# A minibinder against a bacterial Dabb family protein

The surface covered by the binder on its target, a bacterial Dabb family protein, was mostly helical, with adjoining loops and a few strand residues. It mixed charged, polar and hydrophobic side chains. All structures and binding outcomes were computed, and none was measured.

Target sequence: MFRHCVMFKWADDASDEAKAAVAAGLDELAKMDCVGSFKHGADAGLRDDNYDYVAVADFDSIAAYRTYATDPGHLEMIANVIRPAISSRVAVQYHYDG

Starting binder, 80 residues: ADERLTQAYRATMYTLLAIERDLYRERLAVIQAIERRGTEALYRKRAELTFTIRTLNDIIEALEERYGYLVDPSEFGSAV

Computed backbone of the complex, before any changes:
Amino acid sequence: MFRHCVMFKWADDASDEAKAAVAAGLDELAKMDCVGSFKHGADAGLRDDNYDYVAVADFDSIAAYRTYATDPGHLEMIANVIRPAISSRVAVQYHYDG
Amino acid sequence: ADERLTQAYRATMYTLLAIERDLYRERLAVIQAIERRGTEALYRKRAELTFTIRTLNDIIEALEERYGYLVDPSEFGSAV
Repeated sequence: MFRHCVMFKWADDASDEAKAAVAAGLDELAKMDCVGSFKHGADAGLRDDNYDYVAVADFDSIAAYRTYATDPGHLEMIANVIRPAISSRVAVQYHYDG
Repeated sequence: ADERLTQAYRATMYTLLAIERDLYRERLAVIQAIERRGTEALYRKRAELTFTIRTLNDIIEALEERYGYLVDPSEFGSAV
């Protein structure tokens, strides 16, 4: 099993509508057959230095992740919805036993 | 590795990933059809697509293990 974890901070000018569009876009990405489990959500606010939002996607293999990563609809959603709404992104990717 | 090998690797990977994307889309359509009403033909088609996808995954991973060093690590990665 392969897990892809991304955290990001909202851009200063990101509206509530832009943030909702990101969440809806992530829901659409979760429907791809190459994606197994996909969870995302806003930070709970327990520390001021936390990032703002997280997406965690599981794949059967790195090749399945590569299909997700190169999908034209995914790339379009990143360019049009996510990238304008965020100021910063960090990620961790690792293998695990499911 | 020379520039020609790198170009061949990229072209091969993008082709294989595009094929895999189409196979996943086709299997999703079959899965959705089974959810409405499963048939022996649909179950067989899902199994055939699943086997083909797994075989293609193995090929992609073997190519990346052998030749992935030729490109920037982010070449086939996602920002999200």

Each candidate carried one or more swaps in the binder, made on the running best and compared with it.

## The binder's helices and tail

The starting design had no reliable placement on the target, so its contacts were unknown. The first candidate changed Leu17 to Ala and Ile31 to Lys in helix 1. In the predictions, the pair appeared to compromise binding. It also lacked a reliable placement, leaving the decline unexplained.

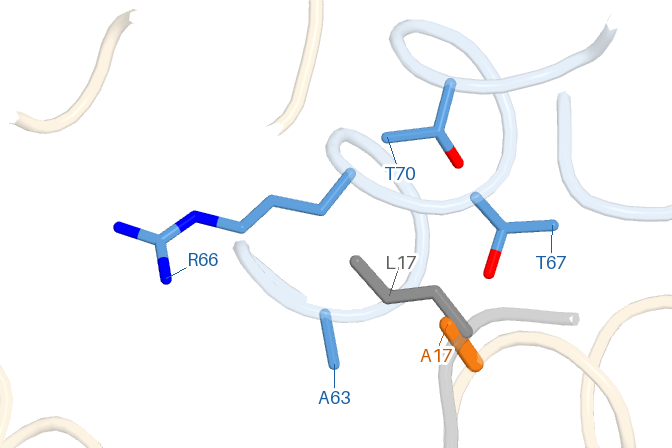
Leu17 to Ala near target Ala63, Arg66, Thr67 and Thr70, with the old side chain gray, the new one orange and target residues blue. The close-ups each come from a single predicted structure, whose polar contacts are dashed; the discussion ignores those that don't recur across predictions.

The next candidate, also made from the start, changed Asn57 to Arg in helix 2 and Phe76 to Tyr in the C-terminal tail. For this variant, predicted binding deteriorated. No dependable contacts emerged to suggest why.

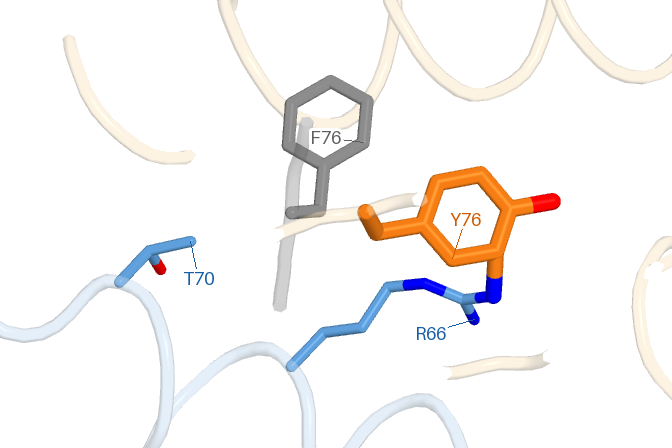
Phe76 to Tyr near target Arg66 and Thr70.

Glu20 to Thr, in helix 1, was tried alone. It was expected to raise affinity greatly and became the running best. The binder now had a defined placement, although Thr20 only grazed target Thr67. The benefit may therefore have come from removing a long, charged side chain that fitted poorly against the target helix.

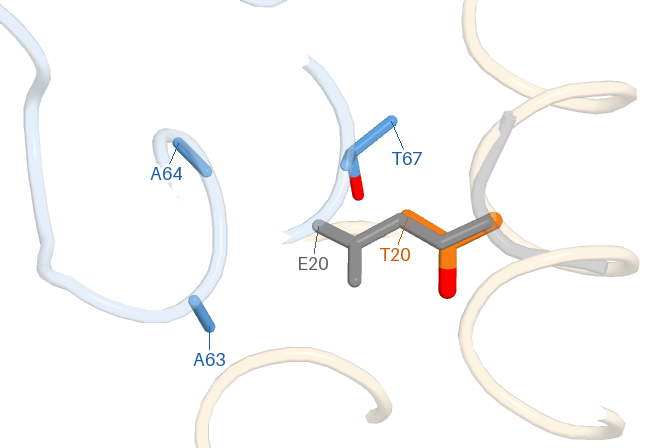
Glu20 to Thr near target Ala63, Ala64 and Thr67.

Arg21 to Tyr and Arg25 to His followed in helix 1. Arg21 had rested against target Asp71 and Pro72, and Arg25 had formed a salt bridge with that aspartate. Against the running best, the result was predicted to be a far poorer binder. Its placement became uncertain, plausibly through loss of positive charge beside target Asp71.

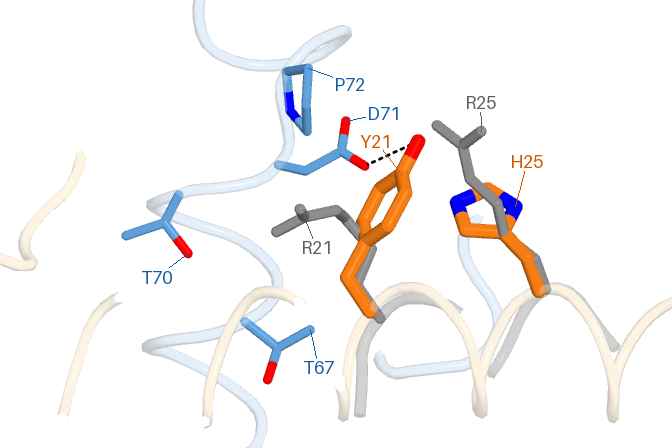
Arg21 to Tyr and Arg25 to His near target Thr67, Thr70, Asp71 and Pro72.

Another candidate combined Leu17 to Phe, Arg21 to Ser, Phe76 to Trp and Ser78 to Asn. Leu17 and Phe76 had touched target Arg66, while Ser78 had hydrogen bonded to target Tyr65, His74 and Arg89. Modelled binding appeared to weaken. Phe17 additionally reached target Thr70, but Trp76 lost the backbone bond to target Arg66, and Ser21 and Asn78 made only glancing contacts. These losses probably outweighed the added packing.

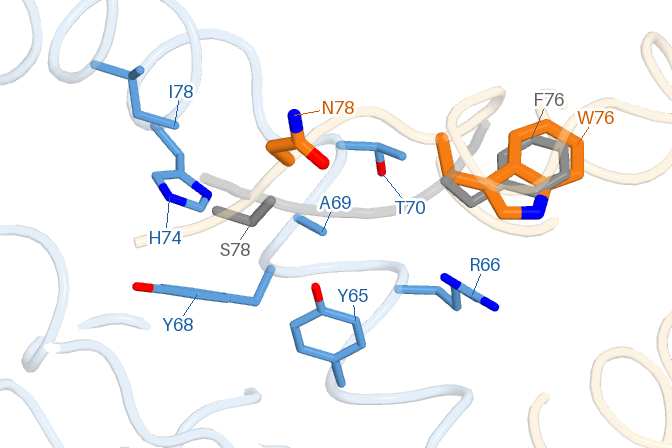
Ser78 to Asn and Phe76 to Trp near target Tyr65, Arg66, Thr70 and His74.

## Binder Tyr24 and the tail

Tyr24 to Lys came with Asn57 to Leu, Pro73 to Ala and Ser78 to Thr. Tyr24, in helix 1, had lain against target Asp33, Cys34 and Thr67. Asn57 had touched target Ala63, and Pro73 had brushed target Arg66. For this variant, computed binding deteriorated sharply. No clear placement remained, and no single swap could be blamed.

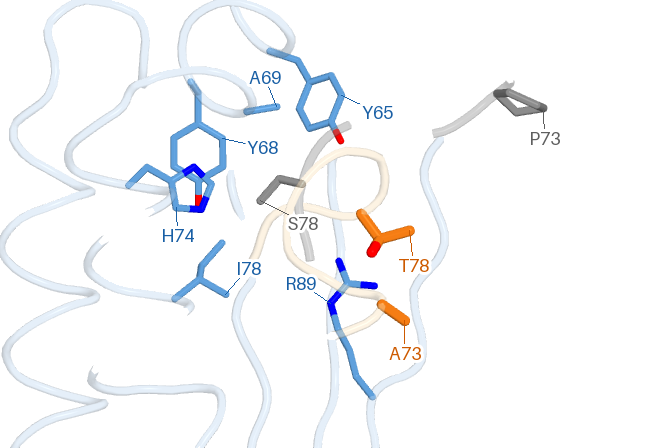
Ser78 to Thr and Pro73 to Ala near target Tyr65, Ala69, His74 and Arg89.

Tyr24 to Asn was combined with Leu28 to Arg, Glu64 to Asp and Ser78 to Trp. Leu28 had contacted target Asp33, and Glu64, in helix 2, had formed a salt bridge with target Arg66. The set was expected to lower affinity greatly. The complex became ill defined, perhaps through lost packing, a shorter acidic side chain or crowding at the tail.

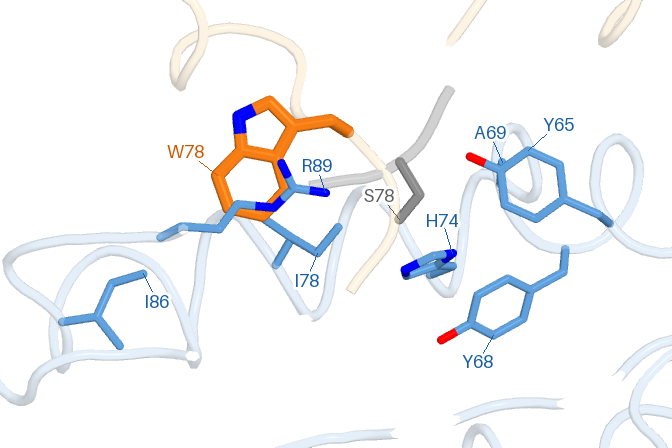
Ser78 to Trp near target Tyr65, Tyr68, His74 and Arg89.

Tyr24 to Trp alone enlarged the ring lying against target Asp33, Cys34 and Thr67. It was predicted to leave a far poorer binder. The variant could not be placed reliably, suggesting that this site needed tyrosine's size or hydroxyl and that aromatic character was insufficient.

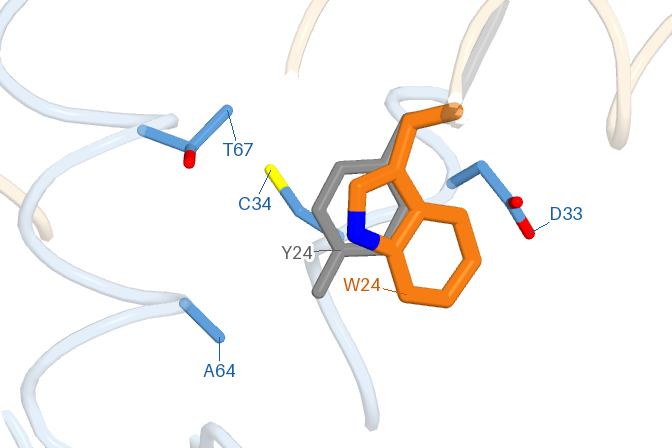
Tyr24 to Trp, laid onto the earlier design's pose, near target Asp33, Cys34, Ala64 and Thr67.

Arg54 to Asp, at a helix 2 position without stable contacts, accompanied Ala79 to Gly. Ala79 had touched target Ile78 and bonded through its backbone to target Arg89. The pair appeared neutral for predicted binding and was not retained. Gly79 kept the backbone bond, which needs no side chain, although its packing and the bonds from binder Ser78 to target Tyr65 and His74 disappeared. Those contacts seemed dispensable here.

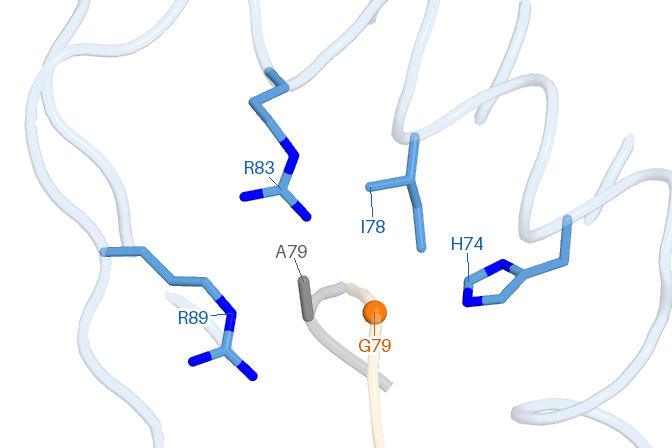
Ala79 to Gly near target His74, Ile78, Arg83 and Arg89.

Tyr14 to Asn, Asp22 to Pro and Glu40 to Pro altered helical positions without lasting contacts, while Ser78 to Asn replaced the tail's hydrogen-bonding serine. Binding probably deteriorated, according to the prediction. Asn78 only skimmed the target, and binder Arg25 lost its salt bridge to target Asp71. Proline lacks the amide hydrogen that helices use and may have distorted helix 1.

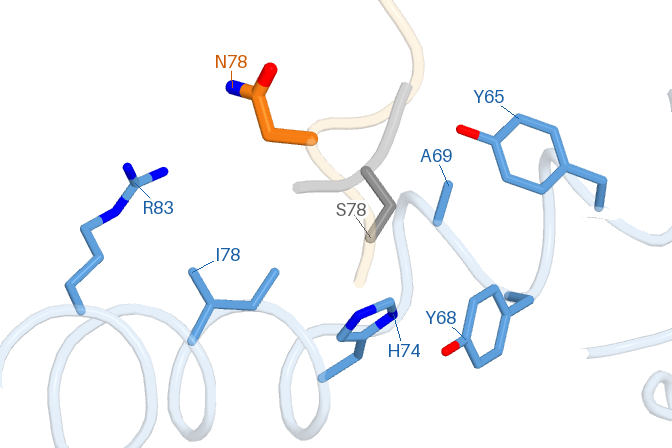
Ser78 to Asn near target Tyr65, Ala69, His74 and Ile78.

## The start of the target helix

Glu61 to Arg reversed a charge in helix 2. Glu61 had hydrogen bonded to target Ser61 and the backbone of target Ile62 and Ala63. The swap was expected to lower affinity greatly. The binder lost its defined placement, probably because glutamate had capped the exposed amides at the start of the target helix, a role arginine cannot fill.

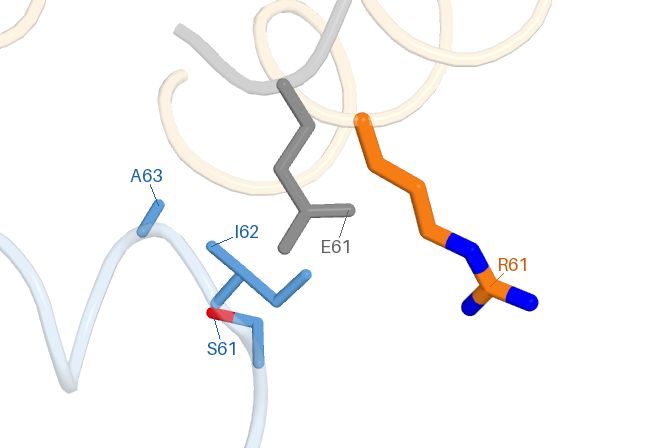
Glu61 to Arg near target Ser61, Ile62 and Ala63.

Tyr24 to Thr and Glu61 to Met replaced both the ring beside target Cys34 and that apparent cap. The result was predicted to be a much poorer binder. It had no trustworthy placement, consistent with threonine covering less surface and methionine lacking a carboxylate.

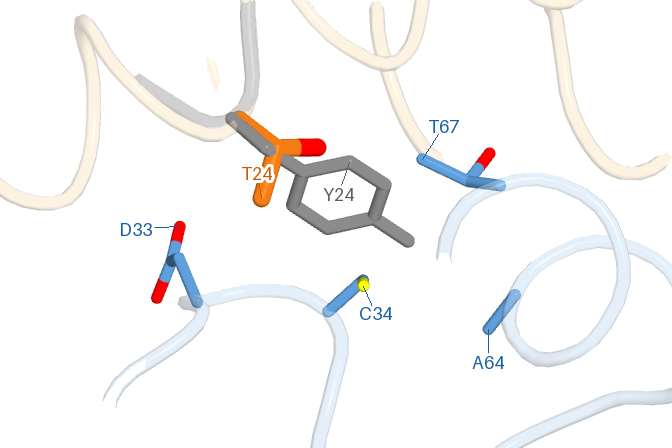
Tyr24 to Thr, laid onto the earlier design's pose, near target Asp33, Cys34 and Thr67.

Tyr24 to Ile and Glu61 to Trp were joined by Phe76 to Gln and Gly77 to Tyr. Phe76 had leaned on target Arg66 and Thr70, while Gly77 had grazed the same helix. Modelled binding appeared severely compromised. No contacts could be assigned, but the changes at binder positions 24 and 61 were likely contributors.

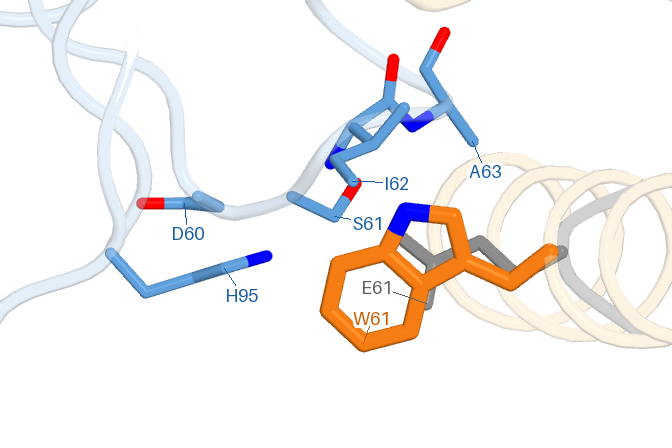
Glu61 to Trp, laid onto the earlier design's pose, near target Ser61, Ile62 and Ala63.

## The target's acidic loops and the binder's tail

Asp22 to Ser and Ile31 to Lys were made in helix 1 of the running best, which still carried only Glu20 to Thr. Asp22 had no stable partner, and Ile31 had brushed target Asp33. Predicted binding improved, and both swaps were carried forward.

Lys31 formed a salt bridge with target Asp33, while binder Thr20 and Arg21 gained hydrogen bonds to target Thr67 and Thr70, respectively. Losses included the salt bridge from binder Arg25. The new charge pair plausibly helped, although neither swap was isolated. Lys31 had also appeared in the first candidate, but alongside Ala17 and Glu20, with no defined interface.

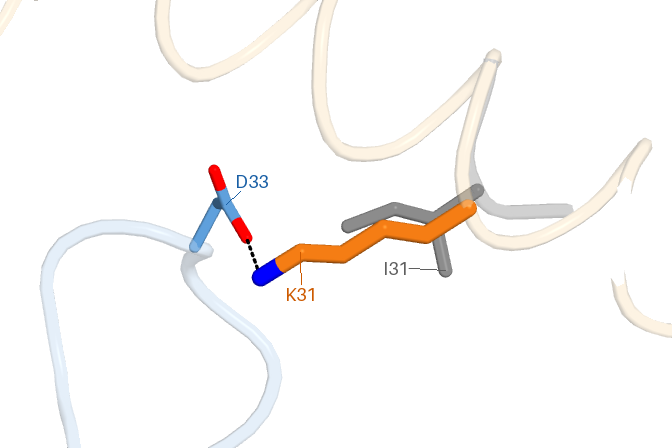
Ile31 to Lys near target Asp33.

Leu17 to Phe, Lys31 to Leu, Glu61 to Asp and Glu64 to Gln then altered the contacts with target Asp33, Arg66 and the start of the helix. Together they were expected to lower affinity greatly. Leu31 scarcely reached target Asp33, Asp61 retained only a bond to the backbone of target Ala63, and Gln64 made a hydrogen bond to target Arg66. The lost salt bridges and shortened cap were the likely causes.

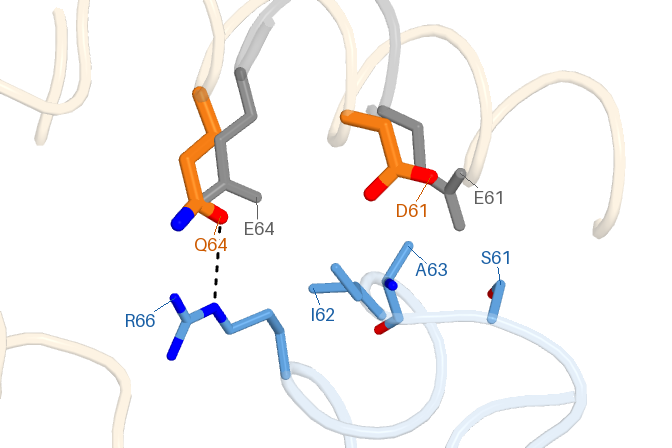
Glu61 to Asp and Glu64 to Gln near target Ser61, Ile62, Ala63 and Arg66.

Ala1 to Ser, Asp72 to Ser, Ser74 to Asp and Ala79 to Gly all lay outside the helices. Only Ala79 had held steady contacts, with target Tyr65, Tyr68, Ala69 and Arg89. The candidate was predicted to be a better binder and became the running best. Gly79 kept just the backbone bond to target Arg89, and the other new residues gained no stable partners, so the contacts did not explain the improvement.

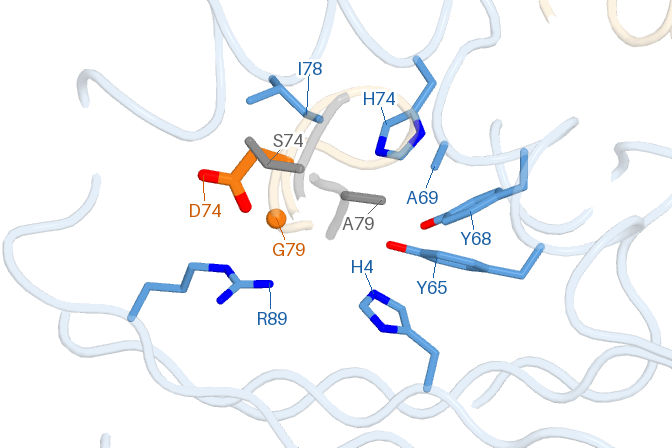
Ala79 to Gly and Ser74 to Asp, shown with target Tyr65, Tyr68, Ala69 and Arg89.

Leu17 to Phe, Arg21 to Ser and Ser78 to Asn returned with Lys31 to Arg. Arg21 had engaged target Thr67, Thr70, Asp71 and Pro72, whereas Ser78 by then only brushed target Arg83. In the predictions, the set appeared to compromise binding. Arg31 preserved the salt bridge to target Asp33 and Phe17 again reached target Thr70, but Ser21 made little contact. Losing Arg21 was the likeliest cause, though it was never tested alone.

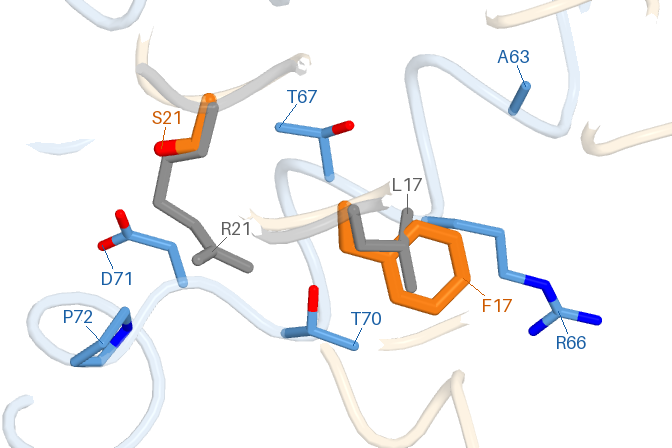
Arg21 to Ser and Leu17 to Phe near target Arg66, Thr67, Thr70 and Asp71.

## The whole interface

The overall best design carried Ala1 to Ser, Glu20 to Thr, Asp22 to Ser, Ile31 to Lys, Asp72 to Ser, Ser74 to Asp and Ala79 to Gly. It had a confidently modelled interface and was predicted to bind far better than the start.

Final sequence: SDERLTQAYRATMYTLLAITRSLYRERLAVKQAIERRGTEALYRKRAELTFTIRTLNDIIEALEERYGYLVSPDEFGSGV

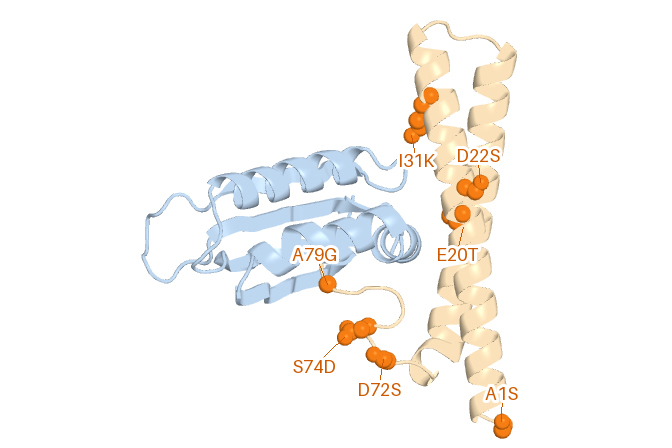
The final complex, with the target pale blue, the binder pale orange and side chains that differ from the start as orange spheres.

On binder helix 1, the predictions favored positive side chains facing the target's acidic loops: Arg21 and Arg25 toward target Asp71, and Arg27 and Lys31 toward target Asp33. They also favored small, neutral Thr20 beside target Thr67 and the ring of Tyr24 against target Asp33, Cys34 and Thr67, with binder Leu17 and Leu28 adding packing.

On helix 2, they favored long acidic side chains, with Glu61 capping the target helix and Glu64 pairing with target Arg66. In the tail, Phe76 and Val80 supplied hydrophobic packing and, with Gly79, backbone hydrogen bonds.

The clearest choices to avoid, each isolated by a single swap, were glutamate at binder position 20, tryptophan at 24 and arginine at 61. Combined swaps also argued, less directly, against other replacements of binder Tyr24 or Glu61, removal of the salt bridges, replacement of Phe76 or Ser78, and proline within the helices.